# Nanobody variants against a plant fibrillin domain

Target sequence: MARLSSCSRASAALQSHQERTRDLHKAKMSLLKAVIDTSRGSRASQDQRALLEESMVEVESFDAGTALDLDKLDGTWLLQYTSASDVLSILQAGEFPFFKAGQIYQKFECKGRFDGGQVVNVVRWSIPGLLQDGEGATLFVTAGFSVVSARTIQLEFKEARLGEVLISEELQALLAPAVLPRTFLNLQILQAINSLDVRVPLRGRRPSNERRSLGLLYYLTYLDNDMLLGRAIGSGGVFVFGKTQSF

Starting nanobody (VHH): QVQLQESGGGLVQPGGSLRLSCAASGFISEFDTLNWVRQAPGEGREWVSSILLLFGITYYADSVKGRFTIARDNVKNTLYLLMDSLKSDDTAVYYCARRSLINLLFMMNAVSWGQGTQVTVSS

Computed backbone of the complex, before any changes:
């Protein structure tokens, strides 16, 4: 009697786990399908945005009430979708056509931690119409982070760095007569652009205690080995990240 | 947060000159851009000019190239737009804007706008 009951409960628990795993996989696939044609959200219709929000809520329900697993968070994440309107304006070359943001990454360094770690946010950017794919520069912004509740992290900015500059010699030659005065110093700056590595400390630029609590808090609503969902607290939107190879 | 306030607009004859100012308060990093954008009545916003604060690199829309100059005074934390050879189609409300790549990377308010200043070019 007890052994049959234990076998029945174990078999039912296995079936329930398999059904939950299948339902989660379906919800994640529905969400990823919804982001494909949106150019990371910049070309999403109102109907697509509504479907995305519904799909996000469904995926988030599978991770509700659990604490962050920093071993899963550790690694490099590629932005796949956002609804944040001012981020979207930069992803499109809209009102500011001289800059185009490329891929946006978050690199978390928190393996074996429970209380926080470091995150490096990375964007490659270029100038549409002037630069080829791969040309441009990379901005790195380093922050420390602390886990302040089950699913919430707080960031402290440390440093911004501009590097990995790549502008072809042909473009450098075309730009030099148009932008440089006729002094040797400006030519030296232009010749050094591809080796540029500029670092700016961000210490002392923290918001006020109230502002810091609101403006630097991220609610990480879903996390597994290949997907990270978040919601910026305050004026921000929703974000979908996919796990990618470390760099 | 960054607060932006434009001034220096007004009524000007065609061919005249005007200097717009944008006073900025708050933190602005070398990785930010400062920008002028204009909006004529009944039209969308049109980008005019930008300065990338790292190395002071400037950019201009074709419609204003050679006539307008963007400049910054780091001591006063003020952005300028020097407008020469003004035409009637330069009539618009001129806005300054700050784009923050740092705020972009943290999904915060990546663009801050001023209130605008009116420029009218008519005889």

The target is a plastid lipid-associated protein/fibrillin conserved domain-containing protein from vascular plants. Its site is largely hydrophobic, spanning strands (Trp125, Val141, Phe157, Leu162), a helix (Val87, Ile90) and an aromatic loop (Phe96, Phe98, Phe99). Target Asp86, Asn121 and Tyr218 offer hydrogen bonds.

All structures and binding changes here come from computer prediction, not from experiment. Each round mutates the reference, meaning the best design so far, and is compared with it. Residues are numbered sequentially along each chain, not by an antibody scheme.

## Contacts across the three CDRs

Round 1 changes the binder's phenylalanine 55 to tyrosine in CDR2, where the original ring rests against target Leu196. The variant underperforms in silico. It has no reliable predicted pose, but the added hydroxyl may be poorly suited to nonpolar surroundings.

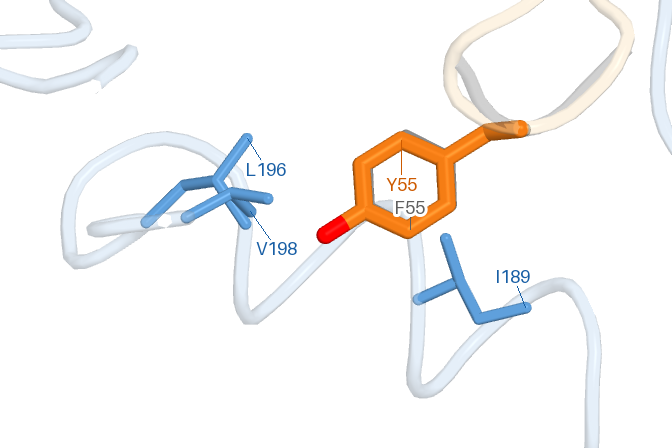
Phenylalanine 55 (gray) to tyrosine (orange), overlaid on the reference pose, with target Ile189, Leu196 and Val198 in blue. Throughout, dashed lines are the polar contacts of just the one model drawn; the text goes by what most predictions agree on, which may be fewer bonds.

Round 2 pairs asparagine 109 to lysine with alanine 110 to tyrosine in CDR3. Asn109 grazes target Asp86 and Ser235, while Ala110 sits against Asp86 and forms a backbone hydrogen bond with it. By the model, the pair is less likely to bind. Its placement is uncertain; tyrosine could crowd the helix, but either mutation may be responsible.

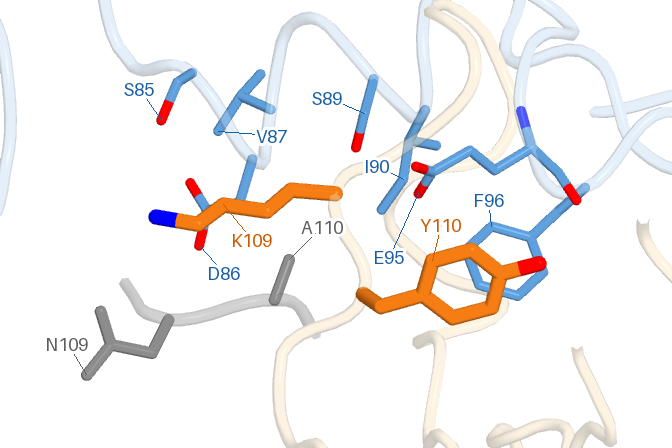
Asparagine 109 to lysine and alanine 110 to tyrosine, overlaid on the reference pose near target Asp86, Ser89 and Ile90.

Round 3 takes phenylalanine 31 to leucine. This CDR1 ring lies across target Leu139, Ala160, Leu162 and Val200. Leucine underperforms in silico, with no dependable pose. A smaller side chain probably covers too little of this broad hydrophobic patch.

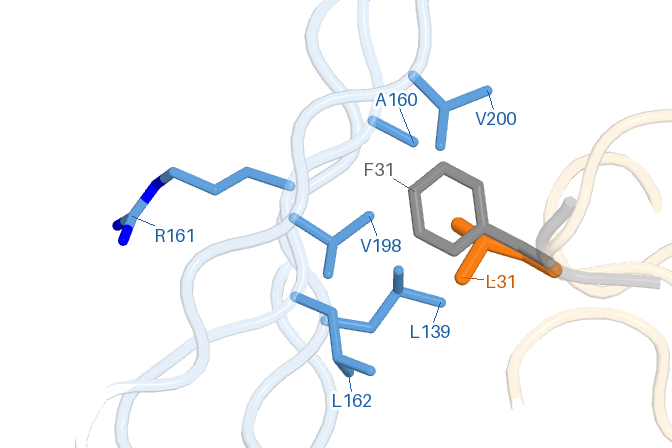
Phenylalanine 31 to leucine, with target Leu139, Ala160, Leu162 and Val200.

Round 4 changes the neighboring glutamate 30 to glycine, removing a side chain that touches target Val200. The model rates this variant less likely to bind and cannot place it confidently. Lost packing or a more flexible CDR1 could account for that.

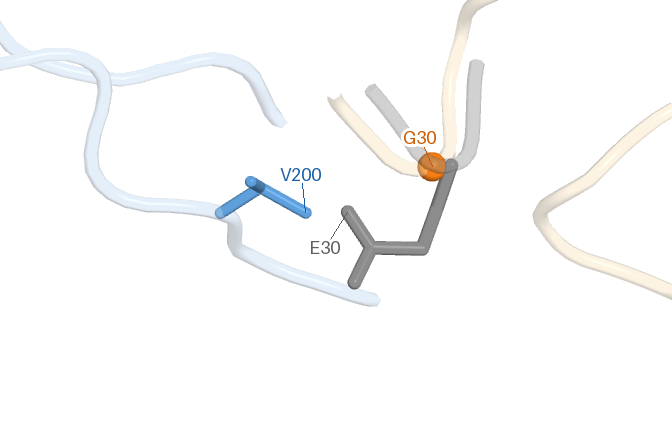
Glutamate 30 to glycine, beside target Val200.

Round 5 mutates asparagine 109 to aspartate, where CDR3 lightly brushes target Asp86 and Ser235. Predicted binding is about the same. Asp109 gains a backbone hydrogen bond to Asp86 but brings like charges together, so the effects may cancel. Elsewhere, CDR3 adds contacts with target Ile90 and Ile104 and loses packing against Tyr218.

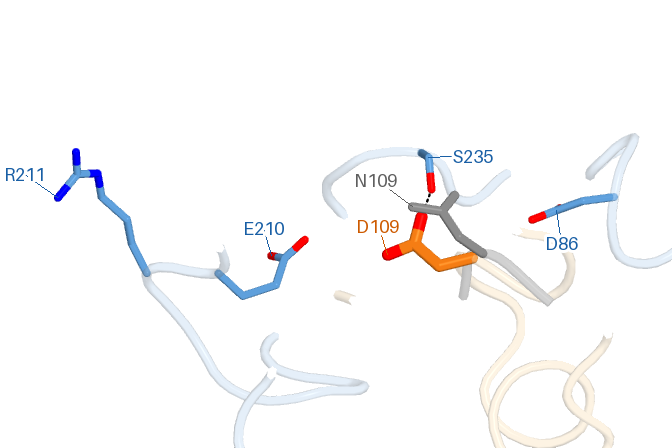
Asparagine 109 to aspartate, with target Asp86, Arg211 and Ser235.

Round 6 changes phenylalanine 106 to valine in CDR3. The ring nestles among target Asn121, Val141, Ala143, Leu155, Phe157 and Tyr218, and the backbone hydrogen-bonds to Tyr218. The variant is roughly level with the reference in silico. No trustworthy pose emerges, and the contacts do not explain why losing such a well-packed ring is tolerated.

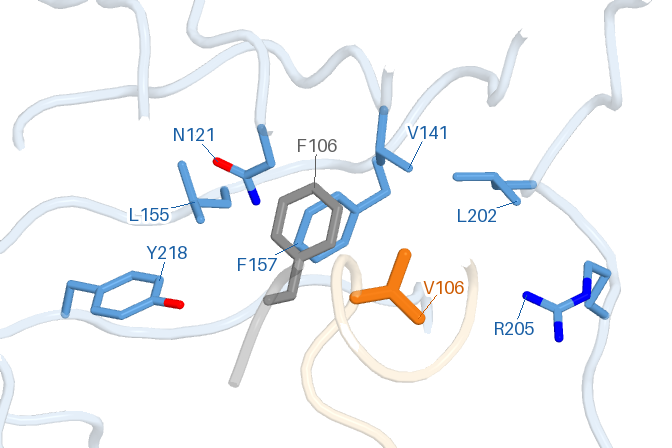
Phenylalanine 106 to valine, among target Val141, Leu155, Phe157 and Tyr218.

Round 7 combines phenylalanine 31 to isoleucine with alanine 110 to asparagine. The old residues meet the target's Leu162 patch and Asp86, respectively. The combination underperforms in silico, and its geometry is unresolved. Loss of the ring may matter, as in round 3, though the mutations cannot be separated.

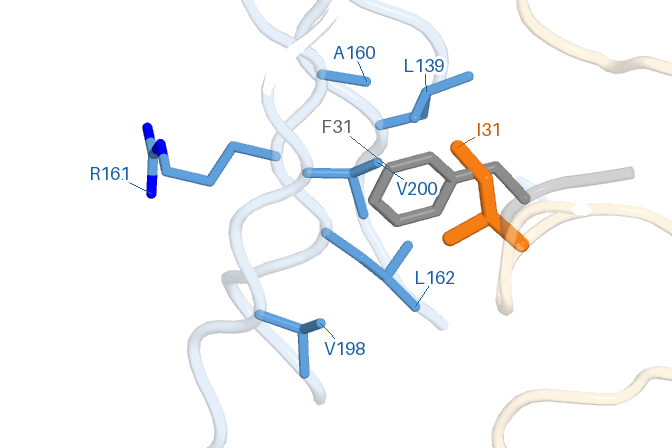
Phenylalanine 31 to isoleucine, with target Leu139, Leu162 and Val200.

Round 8 turns serine 50 to glycine at a CDR2 position with no consistent target contact. The modelled likelihood of binding hardly moves. The new pose is uncertain, but the serine plausibly contributes little.

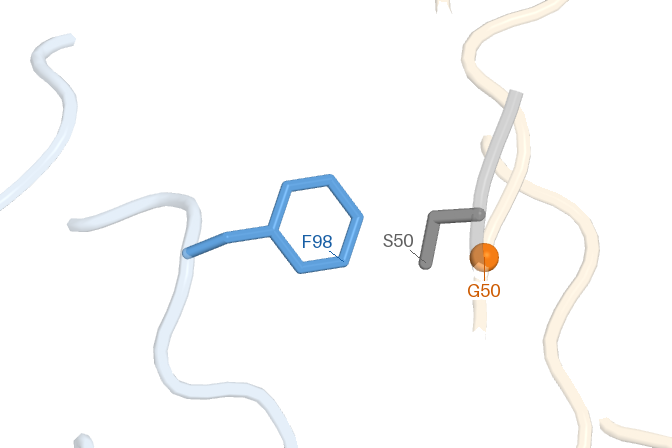
Serine 50 to glycine, near target Phe98.

## CDR3 against the strands

Round 9 changes methionine 108 to leucine, where the binder meets target Phe157 and Leu216. The two designs perform about equally in silico, so the starting sequence remains the reference. The pose shifts, with leucine keeping those partners and adding target Gly215 and Tyr218. Either hydrophobic side chain seems adequate.

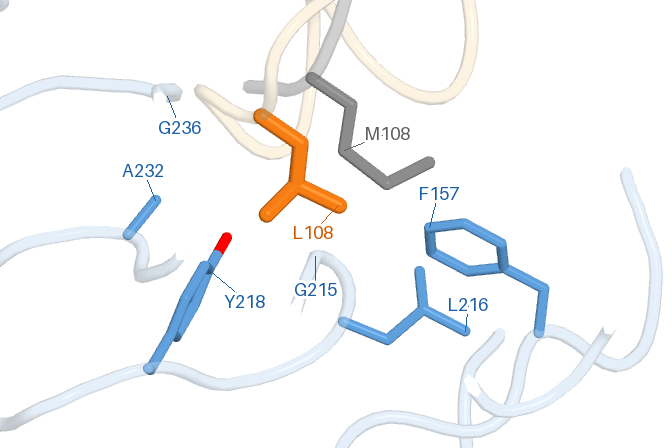
Methionine 108 to leucine, with target Phe157, Gly215, Leu216 and Tyr218.

Round 10 mutates leucine 105 to serine. The leucine touches target Asn121, Val123, Leu139 and Val141, and its backbone hydrogen-bonds to Asn121. This variant outperforms in silico and becomes the reference. Serine keeps the backbone bond and the Val141 contact while adding a side-chain hydrogen bond to Asn121. A small polar partner for that amide may be worth more than the packing given up.

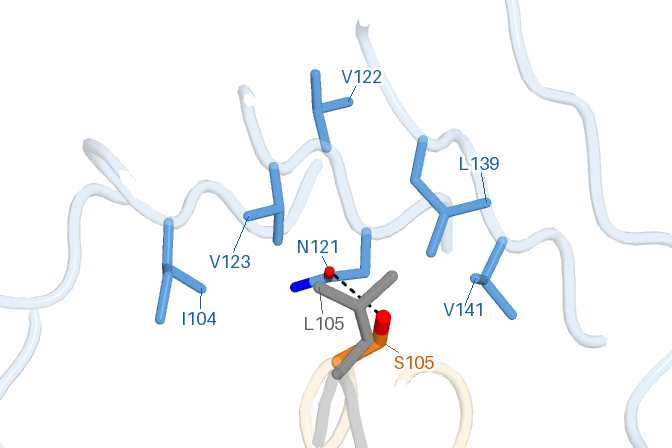
Leucine 105 to serine, with target Asn121, Val123, Leu139 and Val141.

## The aromatic loop and the helix

Round 11 joins asparagine 35 to methionine in CDR1 with phenylalanine 55 to glycine in CDR2. In this reference, Asn35 contacts target Phe96, and Phe55 just reaches target Val198. The model finds the variant far less likely to bind and gives no firm pose. Glycine might loosen CDR2, but this round alone cannot assign the loss.

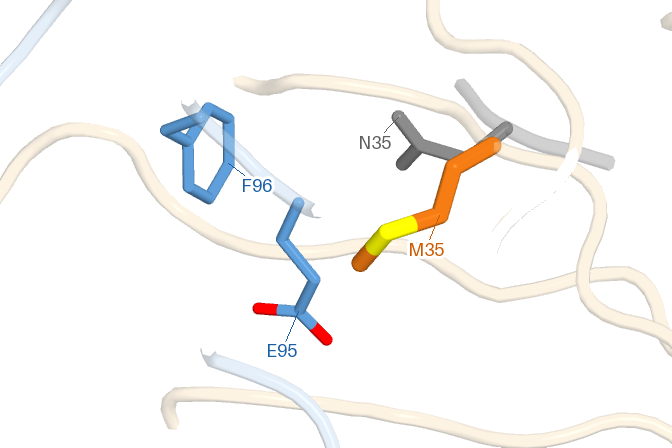
Asparagine 35 to methionine, beside target Glu95 and Phe96.

Round 12 changes arginine 99 to isoleucine and asparagine 109 to glutamine, both in CDR3. Arg99 lies against target Ile90 and Phe96 and hydrogen-bonds to the Phe96 backbone; Asn109 skims target Asp86 and Ser235. The pair outperforms by a wide margin in silico, and both mutations carry forward.

Ile99 keeps the packing without a charge, which probably suits these nonpolar neighbors. Gln109 makes a backbone hydrogen bond to Asp86, as aspartate does, but without the like charge. CDR3 also gains contacts with target Ile90, Ile104 and Val123. Neither mutation can be credited alone.

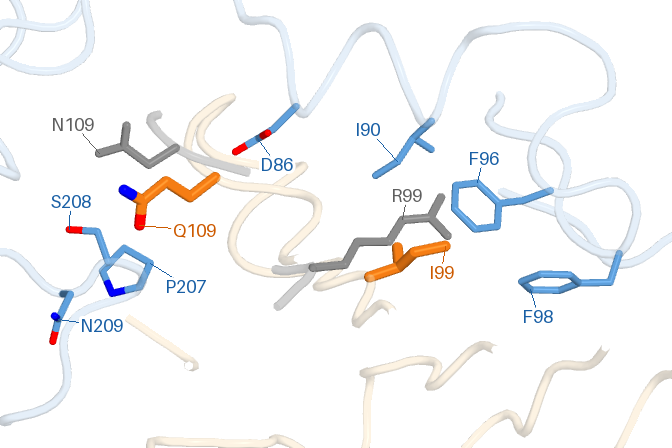
Arginine 99 to isoleucine and asparagine 109 to glutamine, with target Asp86, Ile90 and Phe96.

Round 13 tests asparagine 35 to methionine by itself, at the contact with target Phe96. The variant is more likely to bind, by the model, and takes over as the reference. Methionine keeps that contact and is presumably a better match for an aromatic ring than a polar amide is. Binder Leu54 gains target Trp125, while binder Trp113 loses Phe96. The result casts suspicion on Gly55 in round 11, although the reference differs.

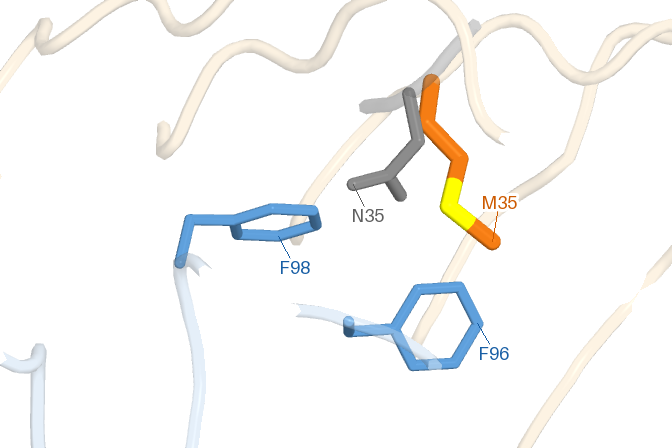
Asparagine 35 to methionine, with target Phe96 and Phe98.

## CDR2 against the strands

Round 14 changes leucine 54 to glutamate, where the binder presses on target Trp125, Leu162 and Val198. It underperforms heavily in silico and is dropped. Of those partners, glutamate retains only Leu162, and binder Leu52 and Ala110 also lose packing. The likely cost is placing a charge in a hydrophobic patch.

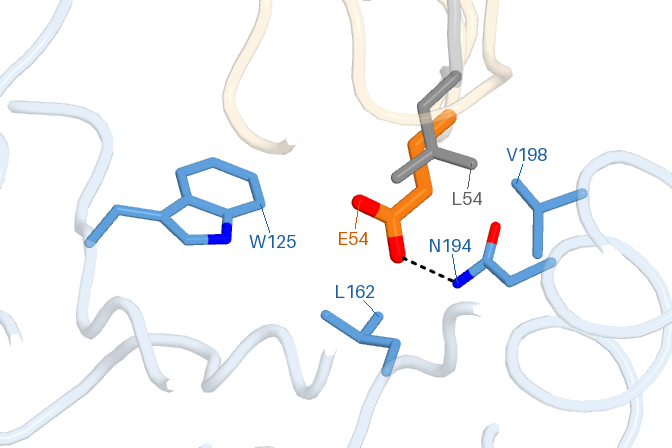
Leucine 54 to glutamate, with target Trp125, Leu162 and Val198.

## The whole interface

The best design comes from round 13 and carries Met35, Ile99, Ser105 and Gln109. It far outperforms the start in silico, and its interface is confidently predicted.

Final sequence: QVQLQESGGGLVQPGGSLRLSCAASGFISEFDTLMWVRQAPGEGREWVSSILLLFGITYYADSVKGRFTIARDNVKNTLYLLMDSLKSDDTAVYYCARISLINLSFMMQAVSWGQGTQVTVSS

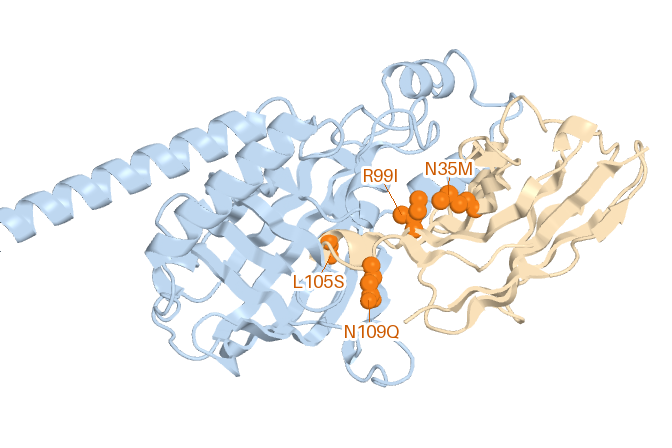
The final complex, with the target pale blue, the binder pale orange and side chains that differ from the start as orange spheres.

The predictions favor a mostly hydrophobic binding face with a few polar anchors. On the binder, that means aromatic Phe31 and aliphatic Leu54 around target Leu162, nonpolar Met35 against target Phe96, and phenylalanine kept at 55. In CDR3, they favor small, polar Ser105 beside target Asn121, and uncharged Ile99 together with Gln109 along the helix, where binder residues 109 and 110 make backbone hydrogen bonds to target Asp86. Binder positions 106 and 108 supply hydrophobic packing but tolerate valine and leucine, respectively.

The predictions argue against a negative charge at 54, a smaller aliphatic residue at 31, tyrosine at 55 and glycine at 30. Glycine at 55 and larger residues at 110 also look unfavorable, though that evidence comes only from paired mutations.